The target was an ANR family transcriptional regulator from the bacterium *Haemophilus parahaemolyticus*, and the chain shown may be only one domain of it. The binder was an antibody Fv, a heavy-chain and a light-chain variable domain. Every structure and every effect on binding described here was calculated, and none was measured.

Target sequence: MQPLKNFTTLLESPEAYNARVRAVHLEKMAAREEKDKPRRHKLYTEAAELWEKAKALKQCADLMAYCERRKAYCLSTAALASK

Starting antibody, heavy chain then light chain: VH: DVQLQESGPSLVKPSQTLSLTCSVTGDSVTRHLWSWIRKFPGNRLEYMGYVLYSGTKSYNPSLKSRISITRDTSKNQYYLDLNSVTTEDTATYYCANDNVGYWGQGTLVTVSA VL: DIVLTQSPATLSVTPGNSVSLSCRASQSVFDDLHWYQQKSHESPRLLIKFIDQSLSGIPSRFSGSGSGTDFTLSINSVETEDFGMYFCQQSLFTPFTFGGGTKLEIK

Co-folded model of the target and the binder:
Amino acid sequence: MQPLKNFTTLLESPEAYNARVRAVHLEKMAAREEKDKPRRHKLYTEAAELWEKAKALKQCADLMAYCERRKAYCLSTAALASK
Amino acid sequence: DVQLQESGPSLVKPSQTLSLTCSVTGDSVTRHLWSWIRKFPGNRLEYMGYVLYSGTKSYNPSLKSRISITRDTSKNQYYLDLNSVTTEDTATYYCANDNVGYWGQGTLVTVSA
Amino acid sequence: DIVLTQSPATLSVTPGNSVSLSCRASQSVFDDLHWYQQKSHESPRLLIKFIDQSLSGIPSRFSGSGSGTDFTLSINSVETEDFGMYFCQQSLFTPFTFGGGTKLEIK
């Protein structure tokens, strides 16, 4: 299993990297948004879209699977915000 | 509310297949990430594998030739099959959506002749 | 496999005091480090996802920090209901792995 975090072992385009970094920023904003549940839901949903974009730009199966897992997290958390 | 419940045998003989069912209520097995995790005697936890909403699966390499995780969307259940068990597979088995912390109560499975 | 080493193995604390639990990874796991609590006869309870993202309903006295290989779960003003086992877990490299746990006991 290849490590995902080292530049020498991570096969990732600059576009995919930027999408991933932005997705994480949106997740952190969403996690801190306790009062406005529609905004929390929207932020996690947007983060999920960015993880899907990063997945589509990835070249190896491990990075694509990682993005899919992160998207699943964002969608699950968004669903909780709707409740 | 989301609830997960494991069911299956509590005793399995060596070399047999251990088959467990996770019944999910309050959410759909077609969404999220659904995993199997086991706890051995002595408080050691092992992540066995998962199935994603997309159908993508991942298995612990130490179990890869023996493990299968599947879903039945009509019953809203997902399953663990572990082939060729030995006494080393004795553990408490949990089903979970571990992204948001929904876990079943756990079921102890003992592998003994 | 990524080894997660938790220390101390056992931590005795008087309620009201604050504690820190350590988790060290054998190689960098980025932010893919999570914390669980497991009390006797209960299923694991997820406290913190991705280093510092607290789950809904988790008391604010629980917080996470760290990066790369060194991670900390902090409990500010420990309460009697907090005793039990605490595990860290990484989800970057397959197989996902758990630490050996820290037992928090009330002294």
């Amino acid at each position: 299993m290849q490590p995902l975090k080292n530049f020498t072992t991570l096969l990732e385009s600059p576009e995919a990297y930027n999408a991933r970094v932005r997705a994480v920023h949106l997740e952190k904003m969403a996690a801190r948004e306790e009062k406005d549940k529609p905004r929390r839901h929207k932020l996690y949903t947007e983060a999920a879209e960015l993880w899907e974009k990063a997945k589509a730009l990835k070249q190896c199966a491990d990075l694509m699977a990682y993005c899919e897992r992160r998207k699943a997290y964002c969608l699950s958390t968004a669903a909780l915000a709707s409740k | 509310d989301v609830q997960l419940q494991e069911s299956g045998p509590s005793l399995v003989k060596p070399s047999q297949t251990l088959s467990l069912t996770c019944s999910v209520t309050g959410d759909s097995v077609t969404r999220h990430l659904w995993s199997w995790i086991r706890k051995f005697p002595g408080n050691r936890l092992e992540y066995m594998g998962y199935v994603l909403y997309s159908g993508t699966k991942s298995y612990n390499p130490s179990l890869k030739s023996r493990i299968s995780i599947t879903r039945d969307t009509s019953k809203n259940q997902y399953y663990l099959d572990l082939n060729s068990v030995t006494t080393e597979d004795t553990a408490t088995y949990y089903c979970a959506n571990d992204n948001v912390g929904y876990w079943g109560q756990g079921t102890l499975v003992t592998v003994s002749a | 496999d990524i080894v997660l080493t938790q220390s101390p193995a056992t931590l005795s604390v008087t309620p009201g005091n604050s504690v820190s639990l350590s988790c060290r990874a054998s190689q960098s796991v980025f932010d893919d480090l999570h914390w669980y609590q497991q009390k006797s006869h209960e299923s694991p309870r997820l406290l913190i996802k991705f280093i510092d993202q607290s789950l809904s309903g988790i008391p604010s006295r629980f917080s996470g920090s760290g990066s790369g290989t060194d991670f900390t779960l902090s409990i500010n003003s420990v309460e009697t209901e907090d005793f039990g086992m605490y595990f860290c877990q990484q989800s970057l490299f397959t197989p996902f792995t758990f630490g050996g746990g820290t037992k928090l006991e009330i002294k």

Residues are numbered sequentially along each chain as shown, not by an antibody scheme. The starting antibody was modelled mainly against a helical face of the target. Heavy-chain His32 and Val100 met target Ser76, with Val100 also on Leu80, while heavy-chain Tyr50 and light-chain Phe96 lay against target Arg69. Light-chain Asp31 paired with target Arg70, Asp32 hydrogen-bonded to Tyr66, and Phe50 covered Arg70 and Tyr73. The site thus mixed aromatic, basic and small polar surface. Each variant below was built on the parent, meaning the best design up to that point.

## Variant 1: light-chain positions 56 and 92

This variant put valine in place of Ser56 (CDR-L2) and phenylalanine in place of Leu92 (CDR-L3), both in the light chain. The computed entry for the pair listed its effect on binding as favorable, and it became the parent. Ser56 had made no steady contact, whereas Val56 rested on target Arg40 and Leu80. Position 92 stayed against target Tyr66, now with an aromatic ring. Light-chain Asp31 lost its salt bridge with Arg70, so the added nonpolar surface probably outweighed that loss. The two mutations' shares could not be separated.

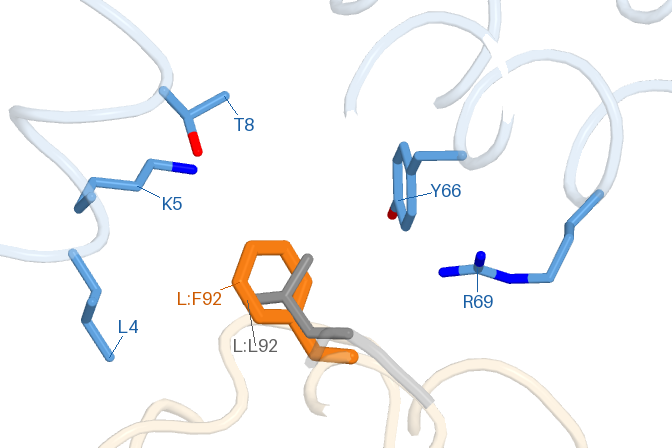
Light-chain phenylalanine (orange) in place of Leu92 (gray), with target residues Leu4, Lys5, Thr8, Tyr66 and Arg69 in blue. Each close-up shows one of several predicted models, with close polar atoms joined by dashes; the description keeps to bonds found in a majority of the models.

## Variant 2: light-chain positions 92 and 93

Here leucine replaced Phe92 and tryptophan replaced Phe93, neighbors in light-chain CDR-L3. In silico, the variant's affinity was on par with the parent's, and the parent was kept. Leu92 still covered target Tyr66. Phe93 had only grazed target Leu4, while Trp93 settled on Lys5 and Asn6. Light-chain Asp31 and Asp32 both gained salt bridges with Arg70, but heavy-chain Val100 lost Thr77. The contacts alone do not explain why these gains brought no predicted advantage.

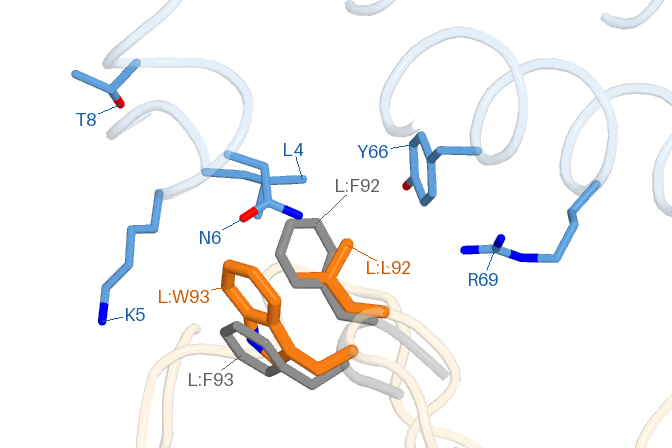
Light-chain leucine in place of Phe92 and tryptophan in place of Phe93, near target residues Leu4, Lys5, Asn6, Thr8, Tyr66 and Arg69.

## Variant 3: heavy-chain position 100 and light-chain position 30

Histidine went in place of heavy-chain Val100 (CDR-H3), and tryptophan in place of light-chain Phe30 (CDR-L1). I'd call this pair a predicted winner for binding the target, and it became the new parent. Val100 had touched target Ser76 and Thr77; His100 reached Tyr73, Ser76 and Leu80 and hydrogen-bonded to Thr77. Phe30 had sat on Leu4 and Lys5, while Trp30 covered Phe7, Arg20, Leu63 and Tyr66. The larger aromatic side chain plausibly helped, but the whole modelled pose shifted, so neither mutation can claim the gain.

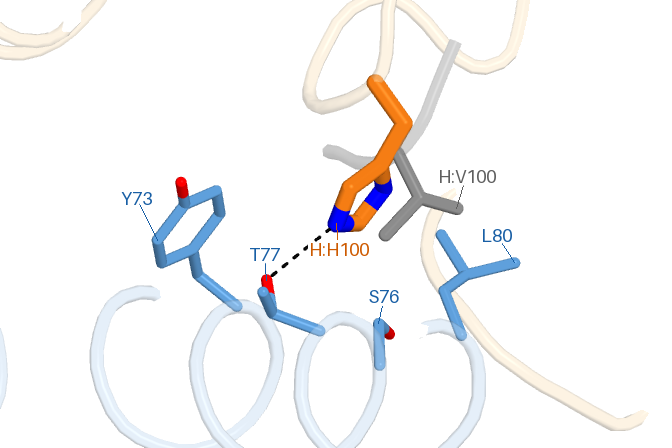
Heavy-chain histidine in place of Val100, with target residues Tyr73, Ser76, Thr77 and Leu80.

## Variant 4: heavy-chain positions 100 and 102

This antibody carried leucine in place of His100 and methionine in place of Tyr102, both in heavy-chain CDR-H3. It was predicted to match the parent in binding the target, so the parent stayed. Leu100 kept target Ser76 and Leu80 but gave up Tyr73 and the hydrogen bond to Thr77. Tyr102 had only brushed Leu80, and Met102 made no steady contact. Nearby, heavy-chain Asn99 gained a hydrogen bond to Ser76, which may have offset part of the loss.

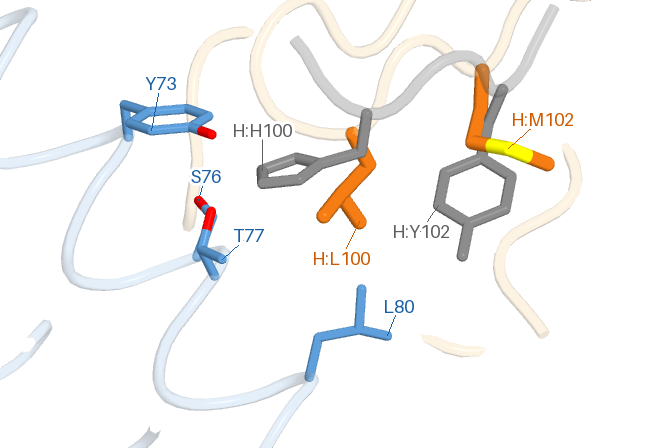
Heavy-chain leucine in place of His100 and methionine in place of Tyr102, beside target residues Tyr73, Ser76, Thr77 and Leu80.

## Variant 5: heavy-chain position 56 and light-chain position 93

Arginine replaced heavy-chain Thr56 (CDR-H2), and glutamate replaced light-chain Phe93 (CDR-L3). The computed entry for this variant listed its effect on binding as unfavorable, and it was not carried forward. Thr56 had hydrogen-bonded to target Glu68; Arg56 formed a salt bridge with it and also touched Ala65. Phe93 had lain against target Asp62, whereas Glu93 hydrogen-bonded to the backbone of Phe7. Placing an acid near Asp62 may have cost binding through like-charge repulsion, though the paired mutations leave this unproven.

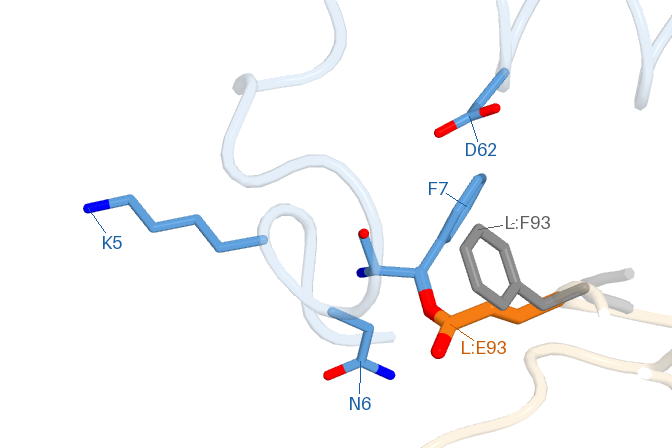
Light-chain glutamate in place of Phe93, with target residues Lys5, Asn6, Phe7 and Asp62.

## Variant 6: heavy-chain positions 31 and 54

Valine took the place of Arg31 (CDR-H1) and tyrosine the place of Ser54 (CDR-H2), both in the heavy chain. In silico, the variant's affinity was on par with the parent's, which was retained. Arg31 had only skimmed target Ala79, and Val31 had no steady contact. Ser54 had hydrogen-bonded to Glu68; Tyr54 merely grazed it. Light-chain Asp52 regained a salt bridge with Lys28, perhaps compensating for the weaker hold on Glu68.

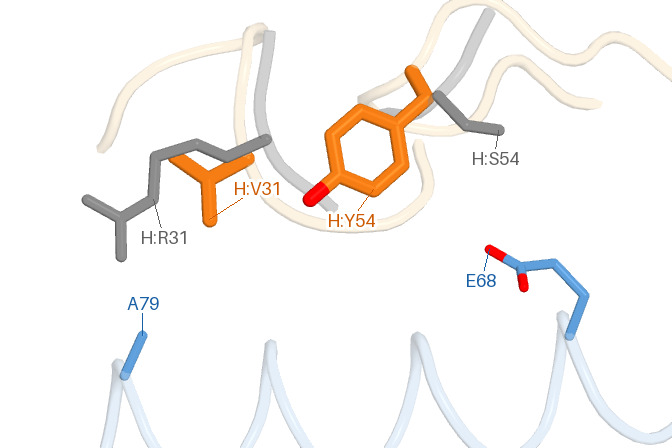
Heavy-chain tyrosine in place of Ser54 and valine in place of Arg31, with target residues Glu68 and Ala79.

## Variant 7: light-chain positions 50, 92 and 96

Three light-chain aromatics changed: tryptophan in place of Phe50 (CDR-L2), tryptophan in place of Phe92, and tyrosine in place of Phe96 (both CDR-L3). I'd call this set a predicted loser for binding the target, by a wide margin, and the parent stood. In the parent, Phe50 covered target Arg70 and Tyr73, Phe92 covered Tyr66 while its backbone hydrogen-bonded to Arg69, and Phe96 sat on Arg69. The model placed the new antibody too uncertainly for its contacts to be read. The added bulk may not have fitted, but no single mutation can be blamed.

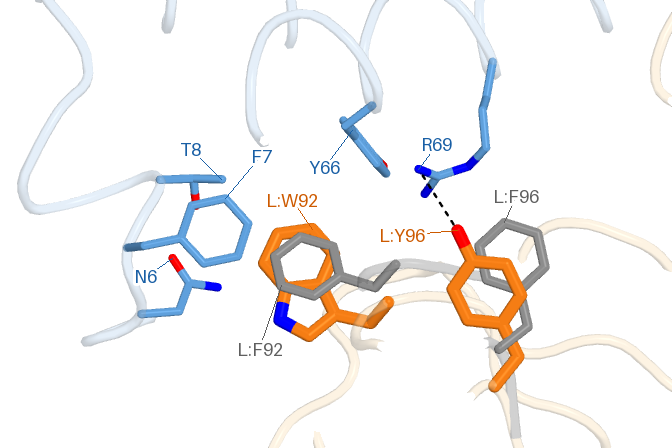
Light-chain tryptophan in place of Phe92 and tyrosine in place of Phe96, around target residues Asn6, Phe7, Thr8, Tyr66 and Arg69.

## Variant 8: heavy-chain position 100 and light-chain positions 28 and 30

This antibody carried phenylalanine in place of heavy-chain His100, arginine in place of light-chain Ser28 and glutamate in place of light-chain Trp30. It was predicted to underperform the parent in binding the target and was set aside. Phe100 kept target Ser76 and Leu80 but lost Tyr73 and the hydrogen bond to Thr77. Neither Ser28 nor Arg28 made steady contact. Trp30 had covered Phe7, Arg20, Leu63 and Tyr66, while Glu30 only grazed Arg20 and Tyr66. Losing that broad aromatic surface is a likely contributor.

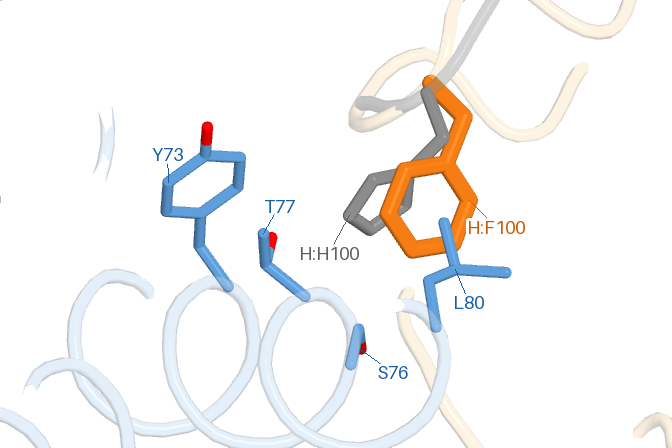
Heavy-chain phenylalanine in place of His100, with target residues Tyr73, Ser76, Thr77 and Leu80.

## Variant 9: heavy-chain position 50 and light-chain position 92

Aspartate replaced heavy-chain Tyr50 (CDR-H2), and glutamate replaced light-chain Phe92 (CDR-L3). The computed entry for the pair listed its effect on binding as strongly unfavorable, so the parent remained. Tyr50 had lain against target Arg69, and Phe92 against Tyr66. The variant had no trustworthy modelled placement, so no new contacts could be assigned. An acid could in principle attract Arg69, but the two swaps together removed two aromatic contacts, which may have mattered more.

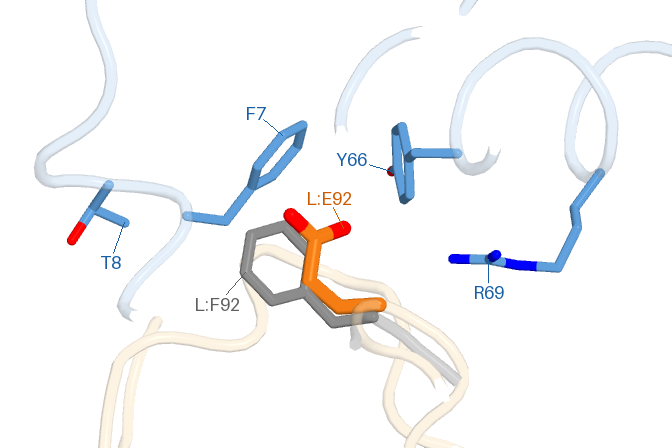
Light-chain glutamate in place of Phe92, with the variant laid onto the earlier design's pose and target residues Phe7, Thr8, Tyr66 and Arg69 drawn.

## Variant 10: light-chain positions 50 and 91

Isoleucine replaced Phe50 (CDR-L2) and phenylalanine replaced Ser91 (CDR-L3), both in the light chain. In silico, the variant's affinity declined sharply relative to the parent's, and the parent was kept. Phe50 had covered target Arg70 and Tyr73; Ile50 only skimmed Arg70. Ser91 had grazed Arg69, and the much larger Phe91 managed only slight contact with Tyr66 and Arg69. The lost aromatic surface at position 50 probably contributed, although position 91 changed too.

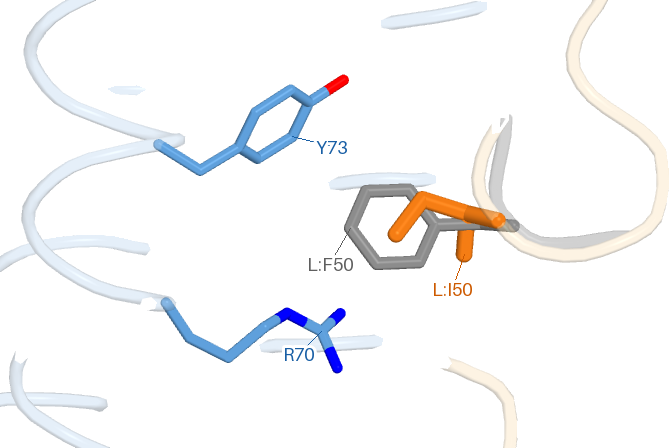
Light-chain isoleucine in place of Phe50, with target residues Arg70 and Tyr73.

## Variant 11: heavy-chain position 53 and light-chain positions 31 and 96

The mutations were phenylalanine in place of heavy-chain Tyr53 (CDR-H2), glutamate in place of light-chain Asp31 (CDR-L1) and valine in place of light-chain Phe96 (CDR-L3). I'd call the set a predicted loser for binding the target, again by a wide margin, and it went no further. Position 53 stayed on target Ala72. Glu31 exchanged the salt bridge with Arg70 for one with Lys28. Phe96 had covered Arg69, but Val96 made no steady contact, so its smaller side chain is one plausible source of the loss.

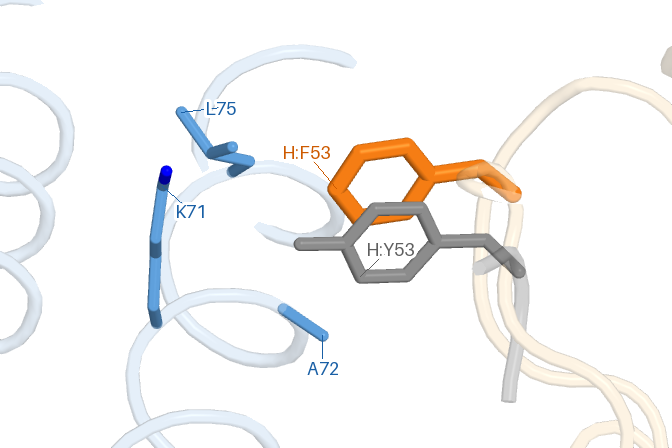
Heavy-chain phenylalanine in place of Tyr53, beside target residues Lys71, Ala72 and Leu75.

## Variant 12: heavy-chain position 31 and light-chain positions 32 and 91

This antibody carried glutamine in place of heavy-chain Arg31, valine in place of light-chain Asp32 (CDR-L1) and asparagine in place of light-chain Ser91. It was predicted to underperform the parent by far in binding the target, and the parent stayed. Arg31 and Ser91 had made only slight contacts, with target Ala79 and Arg69. Asp32 had hydrogen-bonded to Tyr66 and paired with Arg70. The new pose was too uncertain to read, but valine has no charge to offer Arg70, a likely part of the problem.

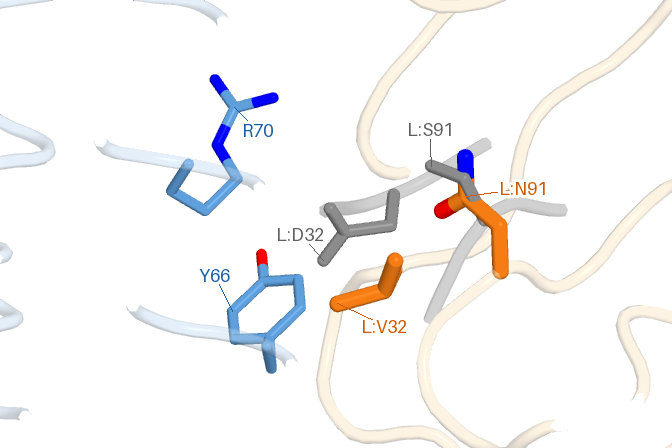
Light-chain valine in place of Asp32 and asparagine in place of Ser91, with target residues Tyr66 and Arg70.

## Variant 13: heavy-chain position 100 and light-chain position 92

Leucine replaced both heavy-chain His100 and light-chain Phe92. The computed entry for this double variant listed its effect on binding as null, and the parent was unchanged. Leu100 held target Ser76 and Leu80 without Tyr73 or the Thr77 hydrogen bond. Leu92 stayed on Tyr66 and added Leu10, but its backbone lost the hydrogen bond to Arg69. Leucine's nonpolar surface seems to have been an adequate substitute at both positions taken together.

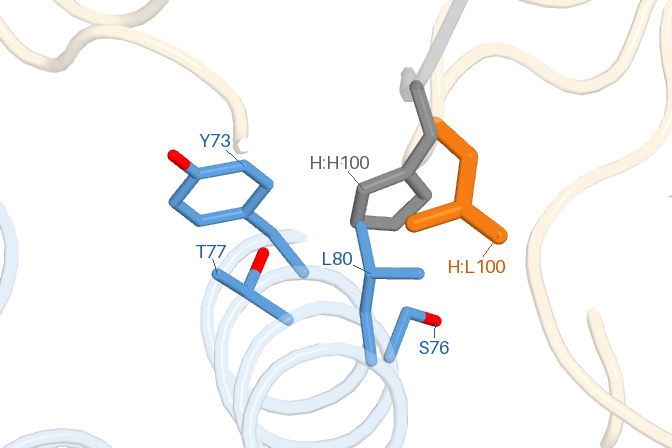
Heavy-chain leucine in place of His100, with target residues Tyr73, Ser76, Thr77 and Leu80.

## Variant 14: heavy-chain position 99 and light-chain positions 91 and 93

Tyrosine went in place of heavy-chain Asn99 (CDR-H3), glycine in place of light-chain Ser91 and leucine in place of light-chain Phe93. In silico, the variant's affinity improved over the parent's, and it became the new parent. Asn99 had touched target Tyr73; Tyr99 covered Ala72 and Tyr73, and its side chain hydrogen-bonded to the backbone of Arg69. Gly91 still made only slight contact. Leu93 kept Asp62 and added Leu10. The larger aromatic at position 99 is an attractive explanation, but the three changes were not tested apart.

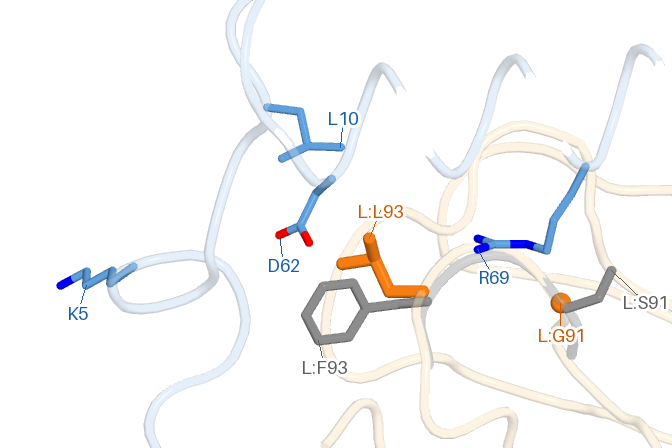
Light-chain leucine in place of Phe93 and glycine in place of Ser91, with target residues Lys5, Leu10, Asp62 and Arg69.

## Variant 15: heavy-chain positions 32 and 100 and light-chain position 32

Here glycine replaced heavy-chain His32 (CDR-H1), leucine replaced heavy-chain His100 and glutamate replaced light-chain Asp32. I'd call this trio a predicted loser for binding the target, and the parent was kept. His32 had covered and hydrogen-bonded to target Ser76; Gly32 retained only a hydrogen bond from its backbone. Leu100 kept Ser76 and Leu80 but lost Thr77. Glu32 stayed on Tyr66 and gained a salt bridge with Arg70, though it lost the hydrogen bond to Tyr66. The missing side chain at heavy-chain position 32 may have contributed.

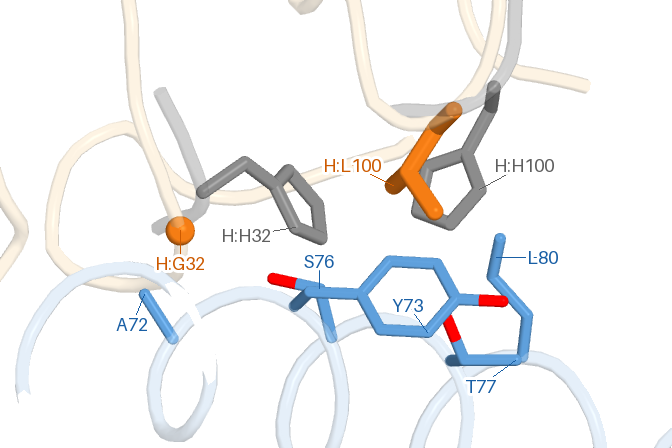
Heavy-chain leucine in place of His100 and glycine in place of His32, with target residues Ala72, Tyr73, Ser76, Thr77 and Leu80.

## Variant 16: heavy-chain position 100 and light-chain position 92

This antibody again carried leucine in place of heavy-chain His100 and of light-chain Phe92, now on the newer parent. It was predicted to match that parent in binding the target, so no change was carried forward. Leu100 retained target Ser76 and Leu80 but lost Thr77 and the hydrogen bond to Ser76. Leu92 kept Leu10, Tyr66 and its backbone hydrogen bond to Arg69. As before, nonpolar leucine appeared sufficient at the two positions together.

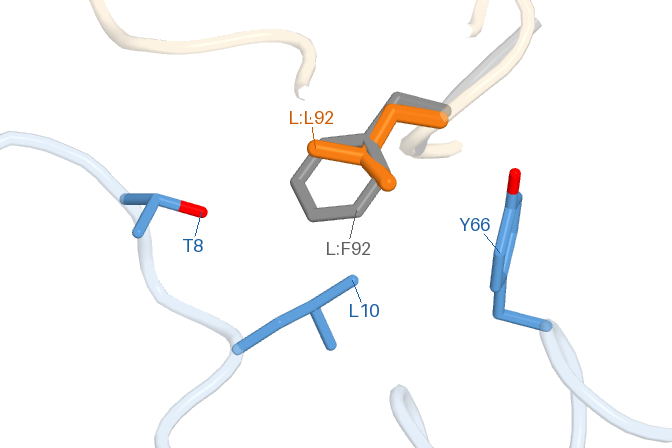
Light-chain leucine in place of Phe92, with target residues Thr8, Leu10 and Tyr66.

## Variant 17: light-chain positions 32 and 49

Isoleucine replaced light-chain Asp32 (CDR-L1), and tyrosine replaced light-chain Lys49 (framework). The computed entry for the pair listed its effect on binding as strongly unfavorable, and the parent stood. Asp32 had covered and hydrogen-bonded to target Tyr66, while Lys49 had done the same with Tyr73. The variant's placement was too unsure to show what replaced those contacts. Isoleucine cannot supply a side-chain hydrogen bond, which may explain part of the decline.

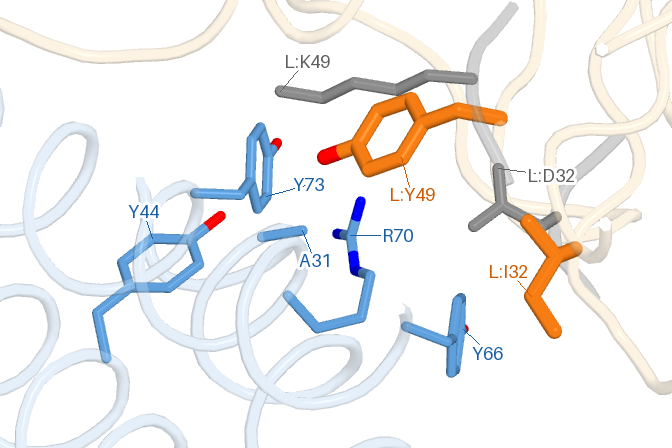
Light-chain tyrosine in place of Lys49 and isoleucine in place of Asp32, with target residues Ala31, Tyr44, Tyr66, Arg70 and Tyr73.

## The best design and what the target wants

The best design overall was variant 14, predicted to bind far better than the starting antibody. It combined seven mutations: tyrosine at 99 and histidine at 100 in the heavy chain, and tryptophan at 30, valine at 56, glycine at 91, phenylalanine at 92 and leucine at 93 in the light chain.

Final antibody, heavy chain then light chain: VH: DVQLQESGPSLVKPSQTLSLTCSVTGDSVTRHLWSWIRKFPGNRLEYMGYVLYSGTKSYNPSLKSRISITRDTSKNQYYLDLNSVTTEDTATYYCANDYHGYWGQGTLVTVSA VL: DIVLTQSPATLSVTPGNSVSLSCRASQSVWDDLHWYQQKSHESPRLLIKFIDQSLVGIPSRFSGSGSGTDFTLSINSVETEDFGMYFCQQGFLTPFTFGGGTKLEIK

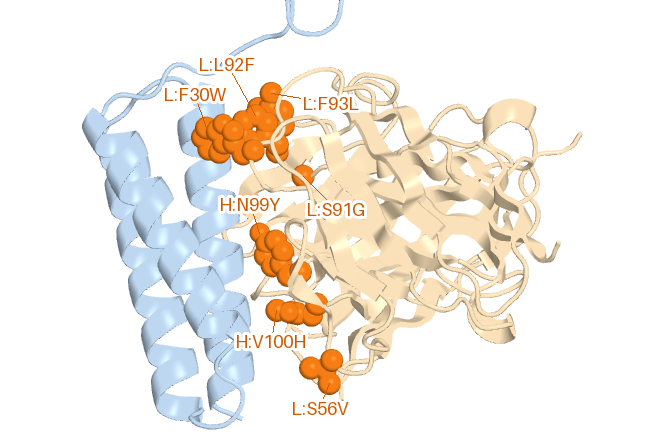
The whole final complex, with the target in pale blue, the binder in pale orange and the side chains that differ from the start as orange spheres.

The predictions favored broad, mostly nonpolar side chains around target Tyr66, Arg69 and Tyr73, with a few well-placed polar groups. In the light chain, they favored tryptophan at 30 and phenylalanine at 50 and 96; every replacement tried there came in a variant that lost ground. Position 92 accepted phenylalanine or leucine, while tryptophan and glutamate appeared only in failing groups. Position 93 tolerated several nonpolar residues, but glutamate, near target Asp62, came with a decline. Position 91 was best left small.

Aspartate at light-chain 32 looked valuable beside target Tyr66 and Arg70: valine and isoleucine accompanied large losses, and glutamate a plain one. Lysine at light-chain 49 is also worth keeping, on the evidence of one paired test.

In the heavy chain, the predictions favored His32 against target Ser76, Tyr50 against Arg69, and tyrosine at 99 across Ala72 and Tyr73. Position 100 seemed flexible, since leucine held even with histidine in three pairings. Positions 31 and 54 also changed together at no predicted cost. Because every variant carried at least two mutations, these preferences remain provisional. The main things to avoid are acids in place of the aromatic contacts, nonpolar residues in place of Asp32, and several changes at once among the light-chain aromatics.